# Fitting a helical minibinder to a surface of mixed chemistry

How can a small protein cover a surface where acidic side chains lie beside greasy ones? Burying hydrocarbon is usually favorable, but taking water away from a charge is costly unless a polar partner replaces it. This is the problem posed by the plasmid stabilization system protein of Gloeobacter kilaueensis.

Target sequence: MIIAPEALEDLETIYSGIAADNPAAAVAFVQDLTNQLEKLAVLGITGASREWVSPGLRAFPYRERCFYFRIDDDSFVLLRVLHGKQDVTSQFAE

Starting minibinder, 76 residues: SELEEEKERIVEIFARATKTFKKAVETIKEKYAGNEEKAEEEIKKLTKGFKMLFAWASQAYEHIEEEEEEEEREEQ

Computed backbone of the complex, before any changes:
Amino acid sequence: MIIAPEALEDLETIYSGIAADNPAAAVAFVQDLTNQLEKLAVLGITGASREWVSPGLRAFPYRERCFYFRIDDDSFVLLRVLHGKQDVTSQFAE
Amino acid sequence: SELEEEKERIVEIFARATKTFKKAVETIKEKYAGNEEKAEEEIKKLTKGFKMLFAWASQAYEHIEEEEEEEEREEQ
Repeated sequence: MIIAPEALEDLETIYSGIAADNPAAAVAFVQDLTNQLEKLAVLGITGASREWVSPGLRAFPYRERCFYFRIDDDSFVLLRVLHGKQDVTSQFAE
Repeated sequence: SELEEEKERIVEIFARATKTFKKAVETIKEKYAGNEEKAEEEIKKLTKGFKMLFAWASQAYEHIEEEEEEEEREEQ
């Protein structure tokens, strides 16, 4: 599994937003997200197409977030981890 | 180069996470002043999450270094 810098920043922001007030919740949330991402990569789950937003873009909703990724030659590449109500079009536009 | 800028971005993201981690440790020590066992327990949980972020940052950085090596070979 490959994590793009913007996805890393998304994950950091989620962790940091919880950790100061509730460290146990921050750990549990990051562990839960990591487990789900590993399942997607291992099982070859391709999610739903978002081709009209960006070529090859895939989406998988999970809890209050949505994972945006692509699959490059059998590599799962995590691109973003956004809140489920965010407008994805602006995040992948030029 | 674009790949060098991406590596710098990863370093900056991890630097922010480290700063937040240090602040959270201080917050836990203040919140549980007088109960060192509880403070230590919470800090262990926080540290586990921070280590996961470090692992992800390391993977992203190493992948960019692999891309740089491939580009150098292809340009020769």

Every binding outcome here is computed from the interface of a predicted structure, and nothing is measured. Each candidate edits the current lead, initially the starting binder, and is compared with it.

## The acidic patch and the rim

What happens if we change arginine 9 to glutamate and histidine 63 to proline? Predicted binding is greatly reduced, with no reliable placement. Binder Arg9 forms salt bridges with target Glu6 and Glu9, which glutamate would probably repel. Binder His63 rests on target Ile2, and proline may distort the second helix there.

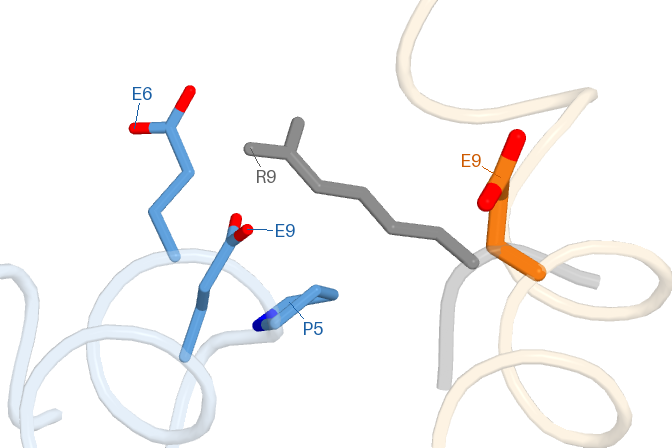
Arginine 9 to glutamate, overlaid on the earlier pose, with the old side chain gray, the new orange, and target Pro5, Glu6 and Glu9 blue. Only one of the repeated predictions is pictured each time, with dashes for its possible hydrogen bonds; the text counts only contacts that most of the models share.

What about alanine 24 to tyrosine with glutamine 59 to tryptophan? This candidate comes out behind in the prediction. The alanine grazes target Ala19, and the glutamine grazes target Met1 and Ile3. Large rings may fit poorly, but the new pose is uncertain.

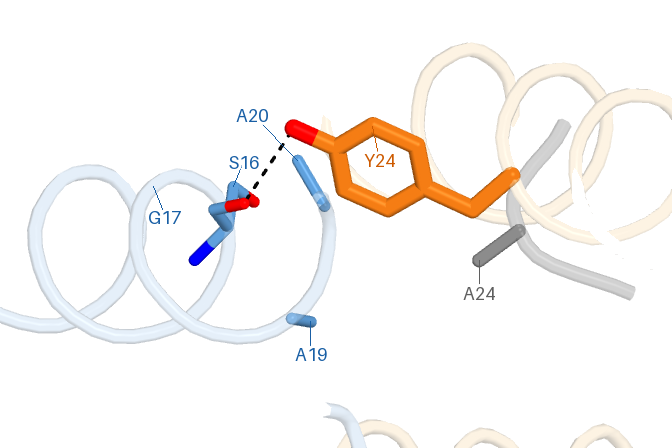
Alanine 24 to tyrosine beside target Ser16, Ala19 and Ala20.

How do alanine 17 to arginine and lysine 48 to asparagine fare? Predicted affinity is lower. The alanine lies near target Glu12, the lysine near target Val27 and Gln31. Arginine could in principle pair with the glutamate, but no dependable model supports that.

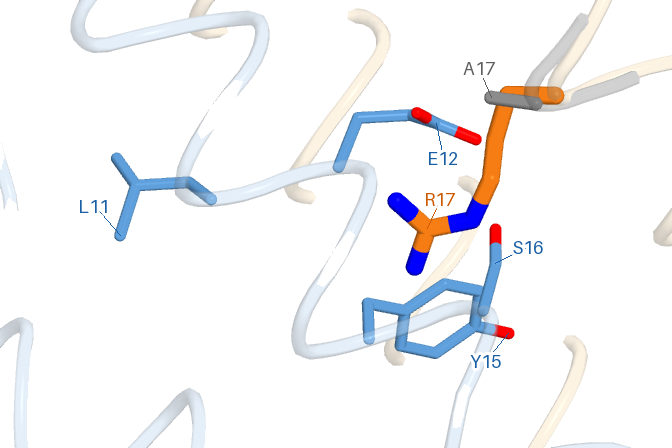
Arginine replacing alanine 17, overlaid on the earlier pose near target Glu12 and Tyr15.

## Around target Tyr15 and Leu8

Suppose we change glutamate 42 to aspartate, leucine 46 to methionine, phenylalanine 50 to tyrosine and leucine 53 to glycine? The modelled interface deteriorates and its geometry becomes uncertain. Both original leucines contact target Tyr15. Glycine may remove packing and loosen the second helix, though its effect is not isolated.

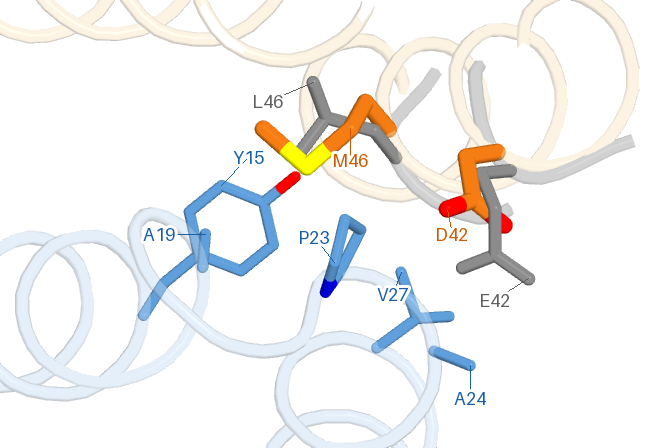
Leucine 46 to methionine and glutamate 42 to aspartate near target Tyr15, Pro23 and Ala24.

What follows from isoleucine 10 to valine and threonine 27 to isoleucine? Predicted binding is improved, and this becomes the current lead. Binder Val10 keeps the contacts with target Pro5 and Leu8. Binder Ile27 settles against target Ala20, which threonine only brushed, and binder Ala24 joins it. The added nonpolar contact plausibly helps.

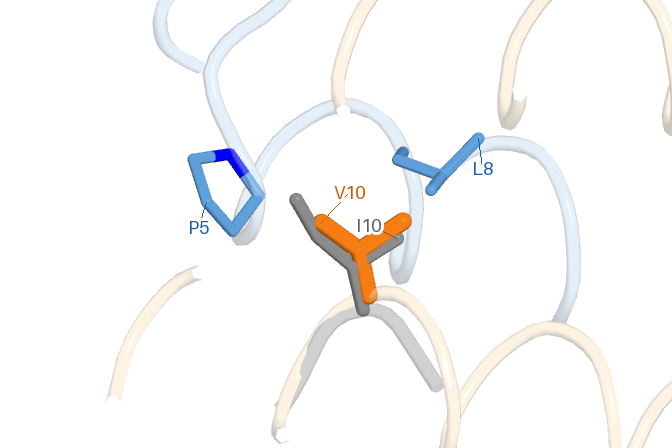
Isoleucine 10 to valine beside target Pro5 and Leu8.

And glutamate 6 to serine, arginine 16 to glutamine, lysine 45 to proline and alanine 57 to isoleucine? The set is predicted to destabilize the complex severely, leaving no clear pose. In the lead, binder Arg16 pairs with target Glu9 and Glu12, while binder Lys45 leans on target Pro23 and Ala24. Lost charge pairing and a proline within a helix are both suspects.

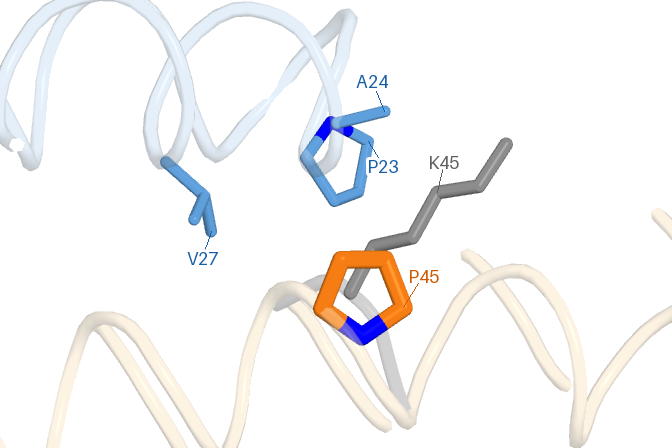
Lysine 45 to proline near target Pro23, Ala24 and Val27.

## Across the two binder helices

What do lysine 48 to glycine and tryptophan 56 to isoleucine do? They lower predicted affinity. The tryptophan spans target Ile3, Leu11, Val30 and Thr34, whereas isoleucine reaches only Ile3 and Leu8, probably leaving the patch underfilled. Glycine also gives up the lysine's contact with target Val27.

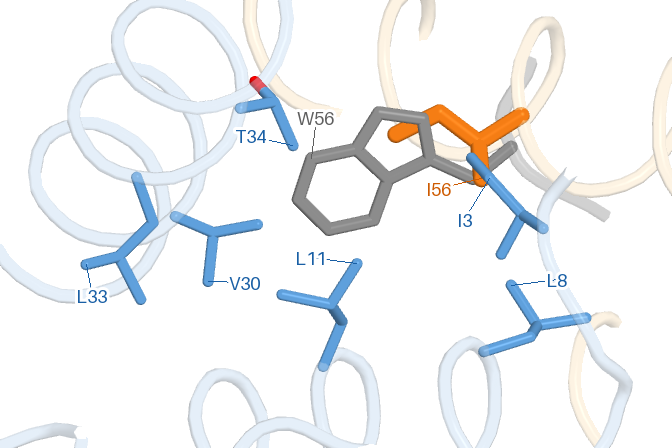
Tryptophan 56 to isoleucine among target Ile3, Leu8, Leu11, Val30 and Thr34.

What if isoleucine 13, alanine 17 and isoleucine 27 all go to asparagine, and lysine 45 to leucine? The candidate falls far behind in the prediction, without a settled position. Binder Ile13 covers target Leu8, Glu9 and Glu12, and binder Ile27 covers target Ala20. Amides may be too costly to bury across these patches.

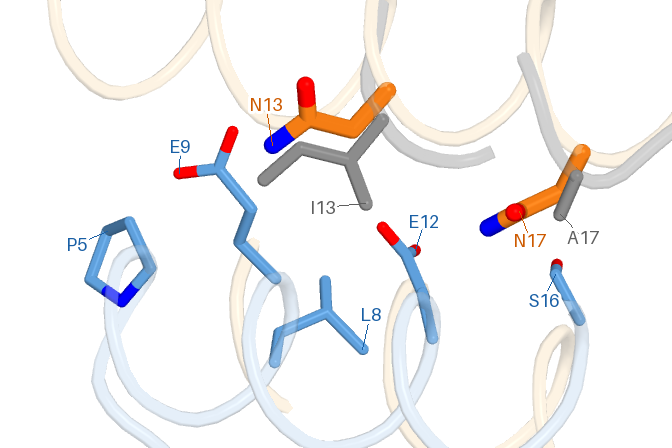
Isoleucine 13 and alanine 17 to asparagine, facing target Leu8, Glu9 and Glu12.

How does glutamate 42 to aspartate combine with leucine 46 to phenylalanine? Predicted binding is sharply reduced. The leucine touches target Ala19, and its backbone hydrogen-bonds to target Tyr15, while the glutamate is peripheral. A ring might crowd this spot, but no trustworthy pose confirms it.

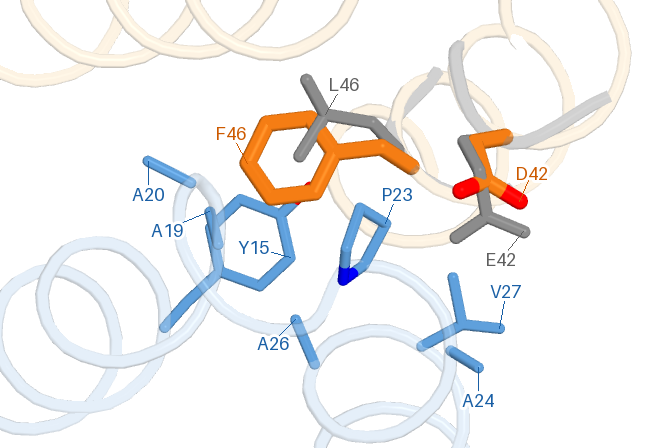
Leucine 46 to phenylalanine and glutamate 42 to aspartate, overlaid on the earlier pose near target Tyr15, Ala19 and Pro23.

Where do isoleucine 13 to phenylalanine and alanine 57 to isoleucine take us? To much lower predicted affinity and an unresolved complex. Both original residues meet target Leu8, from different helices, so enlarging them together may overfill the space.

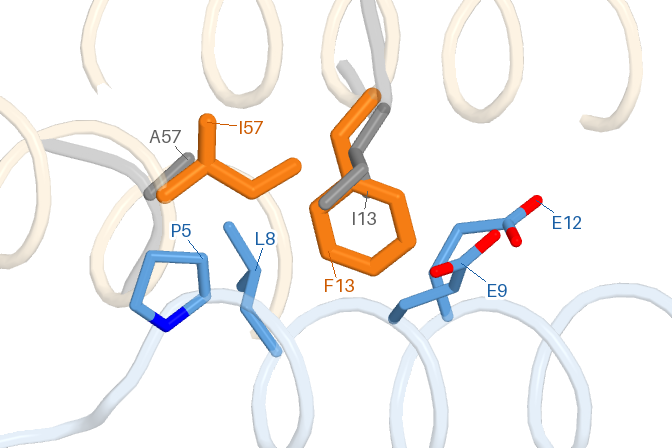
Isoleucine 13 to phenylalanine and alanine 57 to isoleucine, overlaid on the earlier pose around target Leu8.

What about phenylalanine 50 to tryptophan with tryptophan 56 to glutamine? The modelled interface deteriorates badly, and the new contacts cannot be assigned. In the lead, binder Phe50 makes a backbone hydrogen bond to target Tyr15. A larger ring could disturb it, while glutamine probably substitutes poorly for tryptophan's broad nonpolar face.

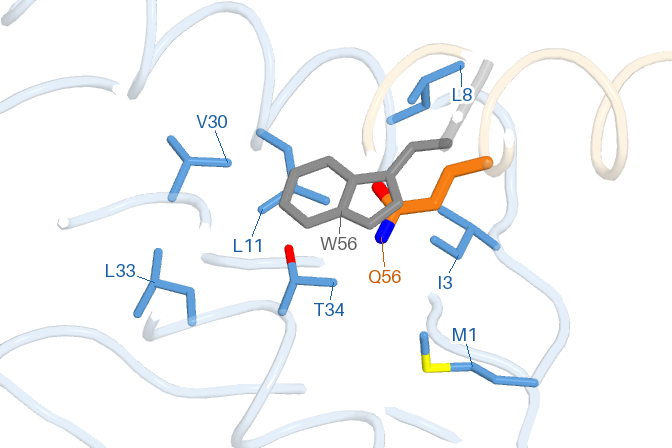
Tryptophan 56 to glutamine near target Ile3, Leu11, Val30 and Thr34.

## The target's N-terminus and neighboring helices

What comes of glycine 49 to isoleucine and alanine 60 to threonine? The pair is predicted to stabilize the complex, and both edits enter the current lead. Where glycine offered almost nothing, isoleucine meets target Tyr15, Val27, Val30 and Gln31. Threonine turns a glancing approach to target Ile3 into a hydrogen bond with its backbone, and touches target Pro5. Either gain could outweigh the packing lost elsewhere.

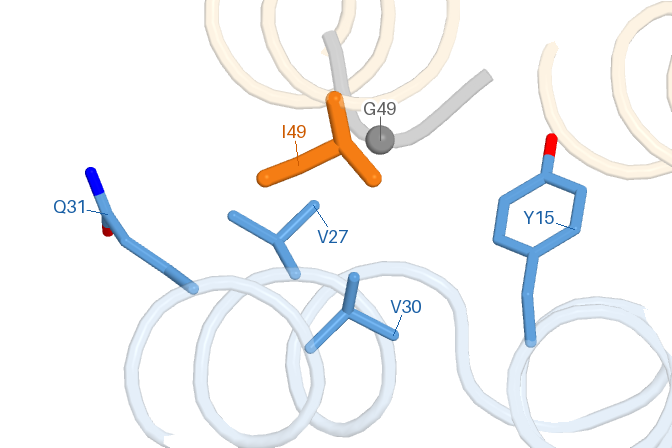
Glycine 49 to isoleucine among target Tyr15, Val27, Val30 and Gln31.

Suppose we try valine 10 to methionine, threonine 20 to leucine, leucine 46 to aspartate and tryptophan 56 to phenylalanine? Predicted affinity is far lower, with no credible arrangement. Leucine cannot reproduce binder Thr20's hydrogen bond to target Ser16, and aspartate would put a charge where binder Leu46 meets target Val27. Both may contribute, as may the smaller ring.

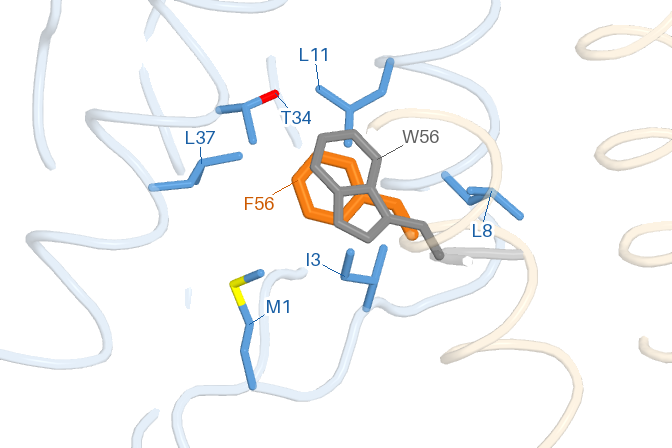
Tryptophan 56 to phenylalanine, overlaid on the earlier pose beside target Ile3, Leu11 and Thr34.

How about alanine 24 to threonine, leucine 46 to isoleucine, tryptophan 56 to methionine and threonine 60 to leucine? This candidate comes out far behind in the prediction, its placement doubtful. It removes the ring lying against target Ile3, Leu11 and Thr34 and the hydroxyl facing that isoleucine's backbone, perhaps weakening neighboring anchors together.

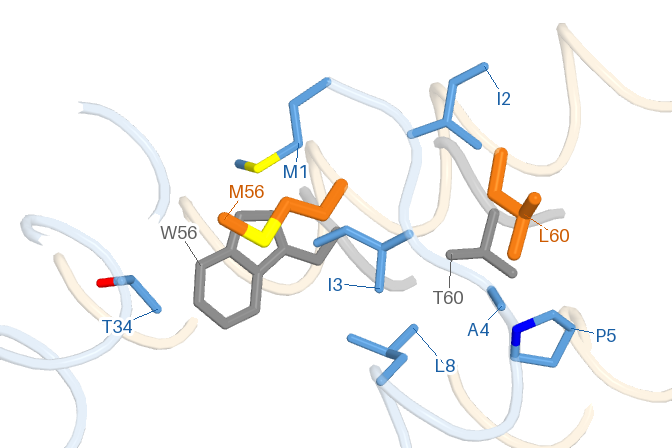
Tryptophan 56 to methionine and threonine 60 to leucine near target Ile3, Pro5 and Thr34.

What happens with isoleucine 13 to threonine, alanine 17 to leucine, leucine 46 to valine and histidine 63 to glutamine? Predicted binding is greatly improved, making this the current lead. Binder Thr13 keeps contact with target Leu8 while adding a hydrogen bond to target Glu9. Binder Leu17 rests on target Glu12, which alanine only skimmed. The valine retains target Val27 and adds Tyr15, and the glutamine stays on target Ile2. Threonine's methyl and hydroxyl seem suited to this mixed surface, but no single edit can claim the gain.

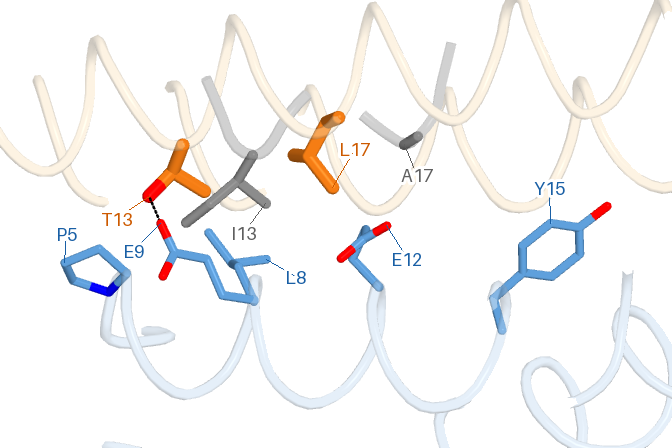
Isoleucine 13 to threonine and alanine 17 to leucine beside target Leu8, Glu9 and Glu12.

And glutamate 30 to lysine with tryptophan 56 to isoleucine? These edits are predicted to destabilize the complex strongly, and no firm pose emerges. Binder Glu30 has no lasting target contact, so suspicion falls on losing the tryptophan, here against target Met1, Ile3, Leu8 and Thr34. The charge reversal could still matter.

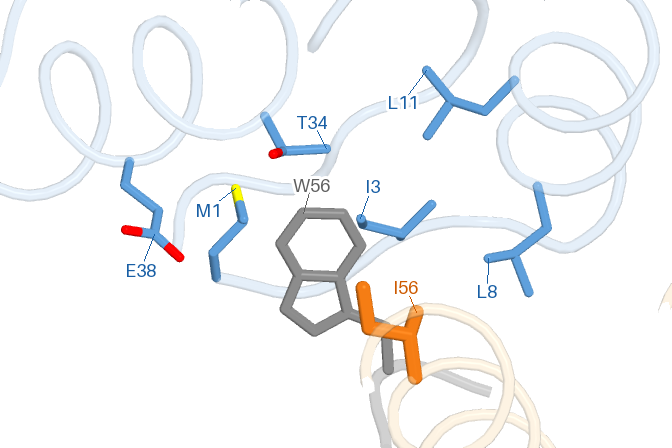
Tryptophan 56 to isoleucine beside target Met1, Ile3, Leu8 and Thr34.

What do threonine 13 to valine, lysine 45 to arginine, isoleucine 49 to phenylalanine and alanine 57 to tryptophan produce? Much lower predicted affinity. Valine keeps threonine's packing but loses the hydrogen bond to target Glu9, and arginine scarcely reaches the target. Binder Lys31 and Glu42 lose their packing against target Pro23 and Ala24. Yet phenylalanine adds target Tyr15, Val27 and Val30, where the lead's isoleucine now meets only Gln31, and the new tryptophan engages target Leu8. The contacts do not fully explain so large a drop.

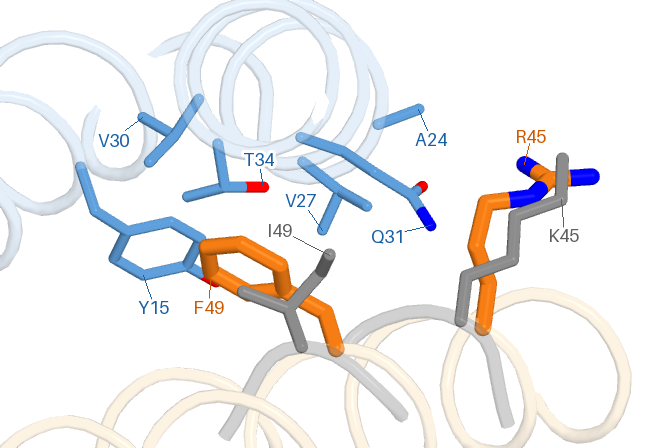
Isoleucine 49 to phenylalanine and lysine 45 to arginine near target Tyr15, Ala24, Val27 and Gln31.

## The whole interface

The best design overall carries Val10, Thr13, Leu17, Ile27, Val46, Ile49, Thr60 and Gln63. It comes out far ahead of the start in the prediction, with a confidently modelled interface.

Its sequence: SELEEEKERVVETFARLTKTFKKAVEIIKEKYAGNEEKAEEEIKKVTKIFKMLFAWASQTYEQIEEEEEEEEREEQ

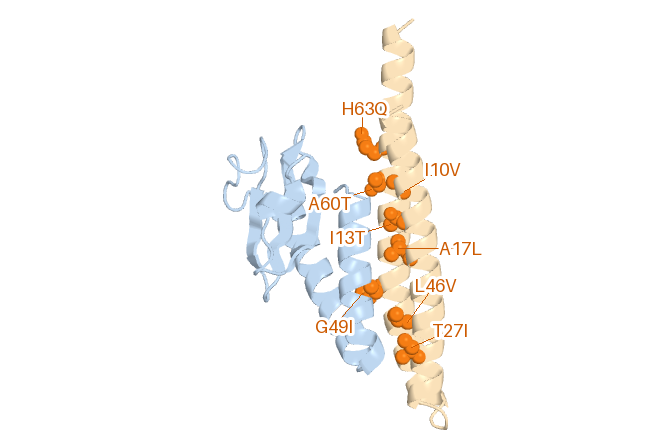
The whole complex, with the target pale blue, the binder pale orange and side chains that differ from the start as orange spheres.

What does this target want? On the binder's first helix, the predictions favor arginines at 9 and 16 opposite target Glu6, Glu9 and Glu12. They also favor a compact hydrogen-bonding residue at binder position 13, alongside leucine at 17, and nonpolar side chains at 27 and 28 against target Pro23.

On the second helix, they favor valine at 46, isoleucine at 49 and phenylalanine at 50 around target Tyr15, Val27 and Gln31. Binder position 60 suits a hydroxyl that can reach the backbone of target Ile3, and position 56 suits tryptophan. Every candidate replacing that ring falls behind in the prediction, although each carries other edits too.

The predictions disfavor combinations that put proline in the helices, remove the arginines, introduce amides or charges against nonpolar patches, or add bulky rings. More contact alone does not guarantee higher predicted affinity.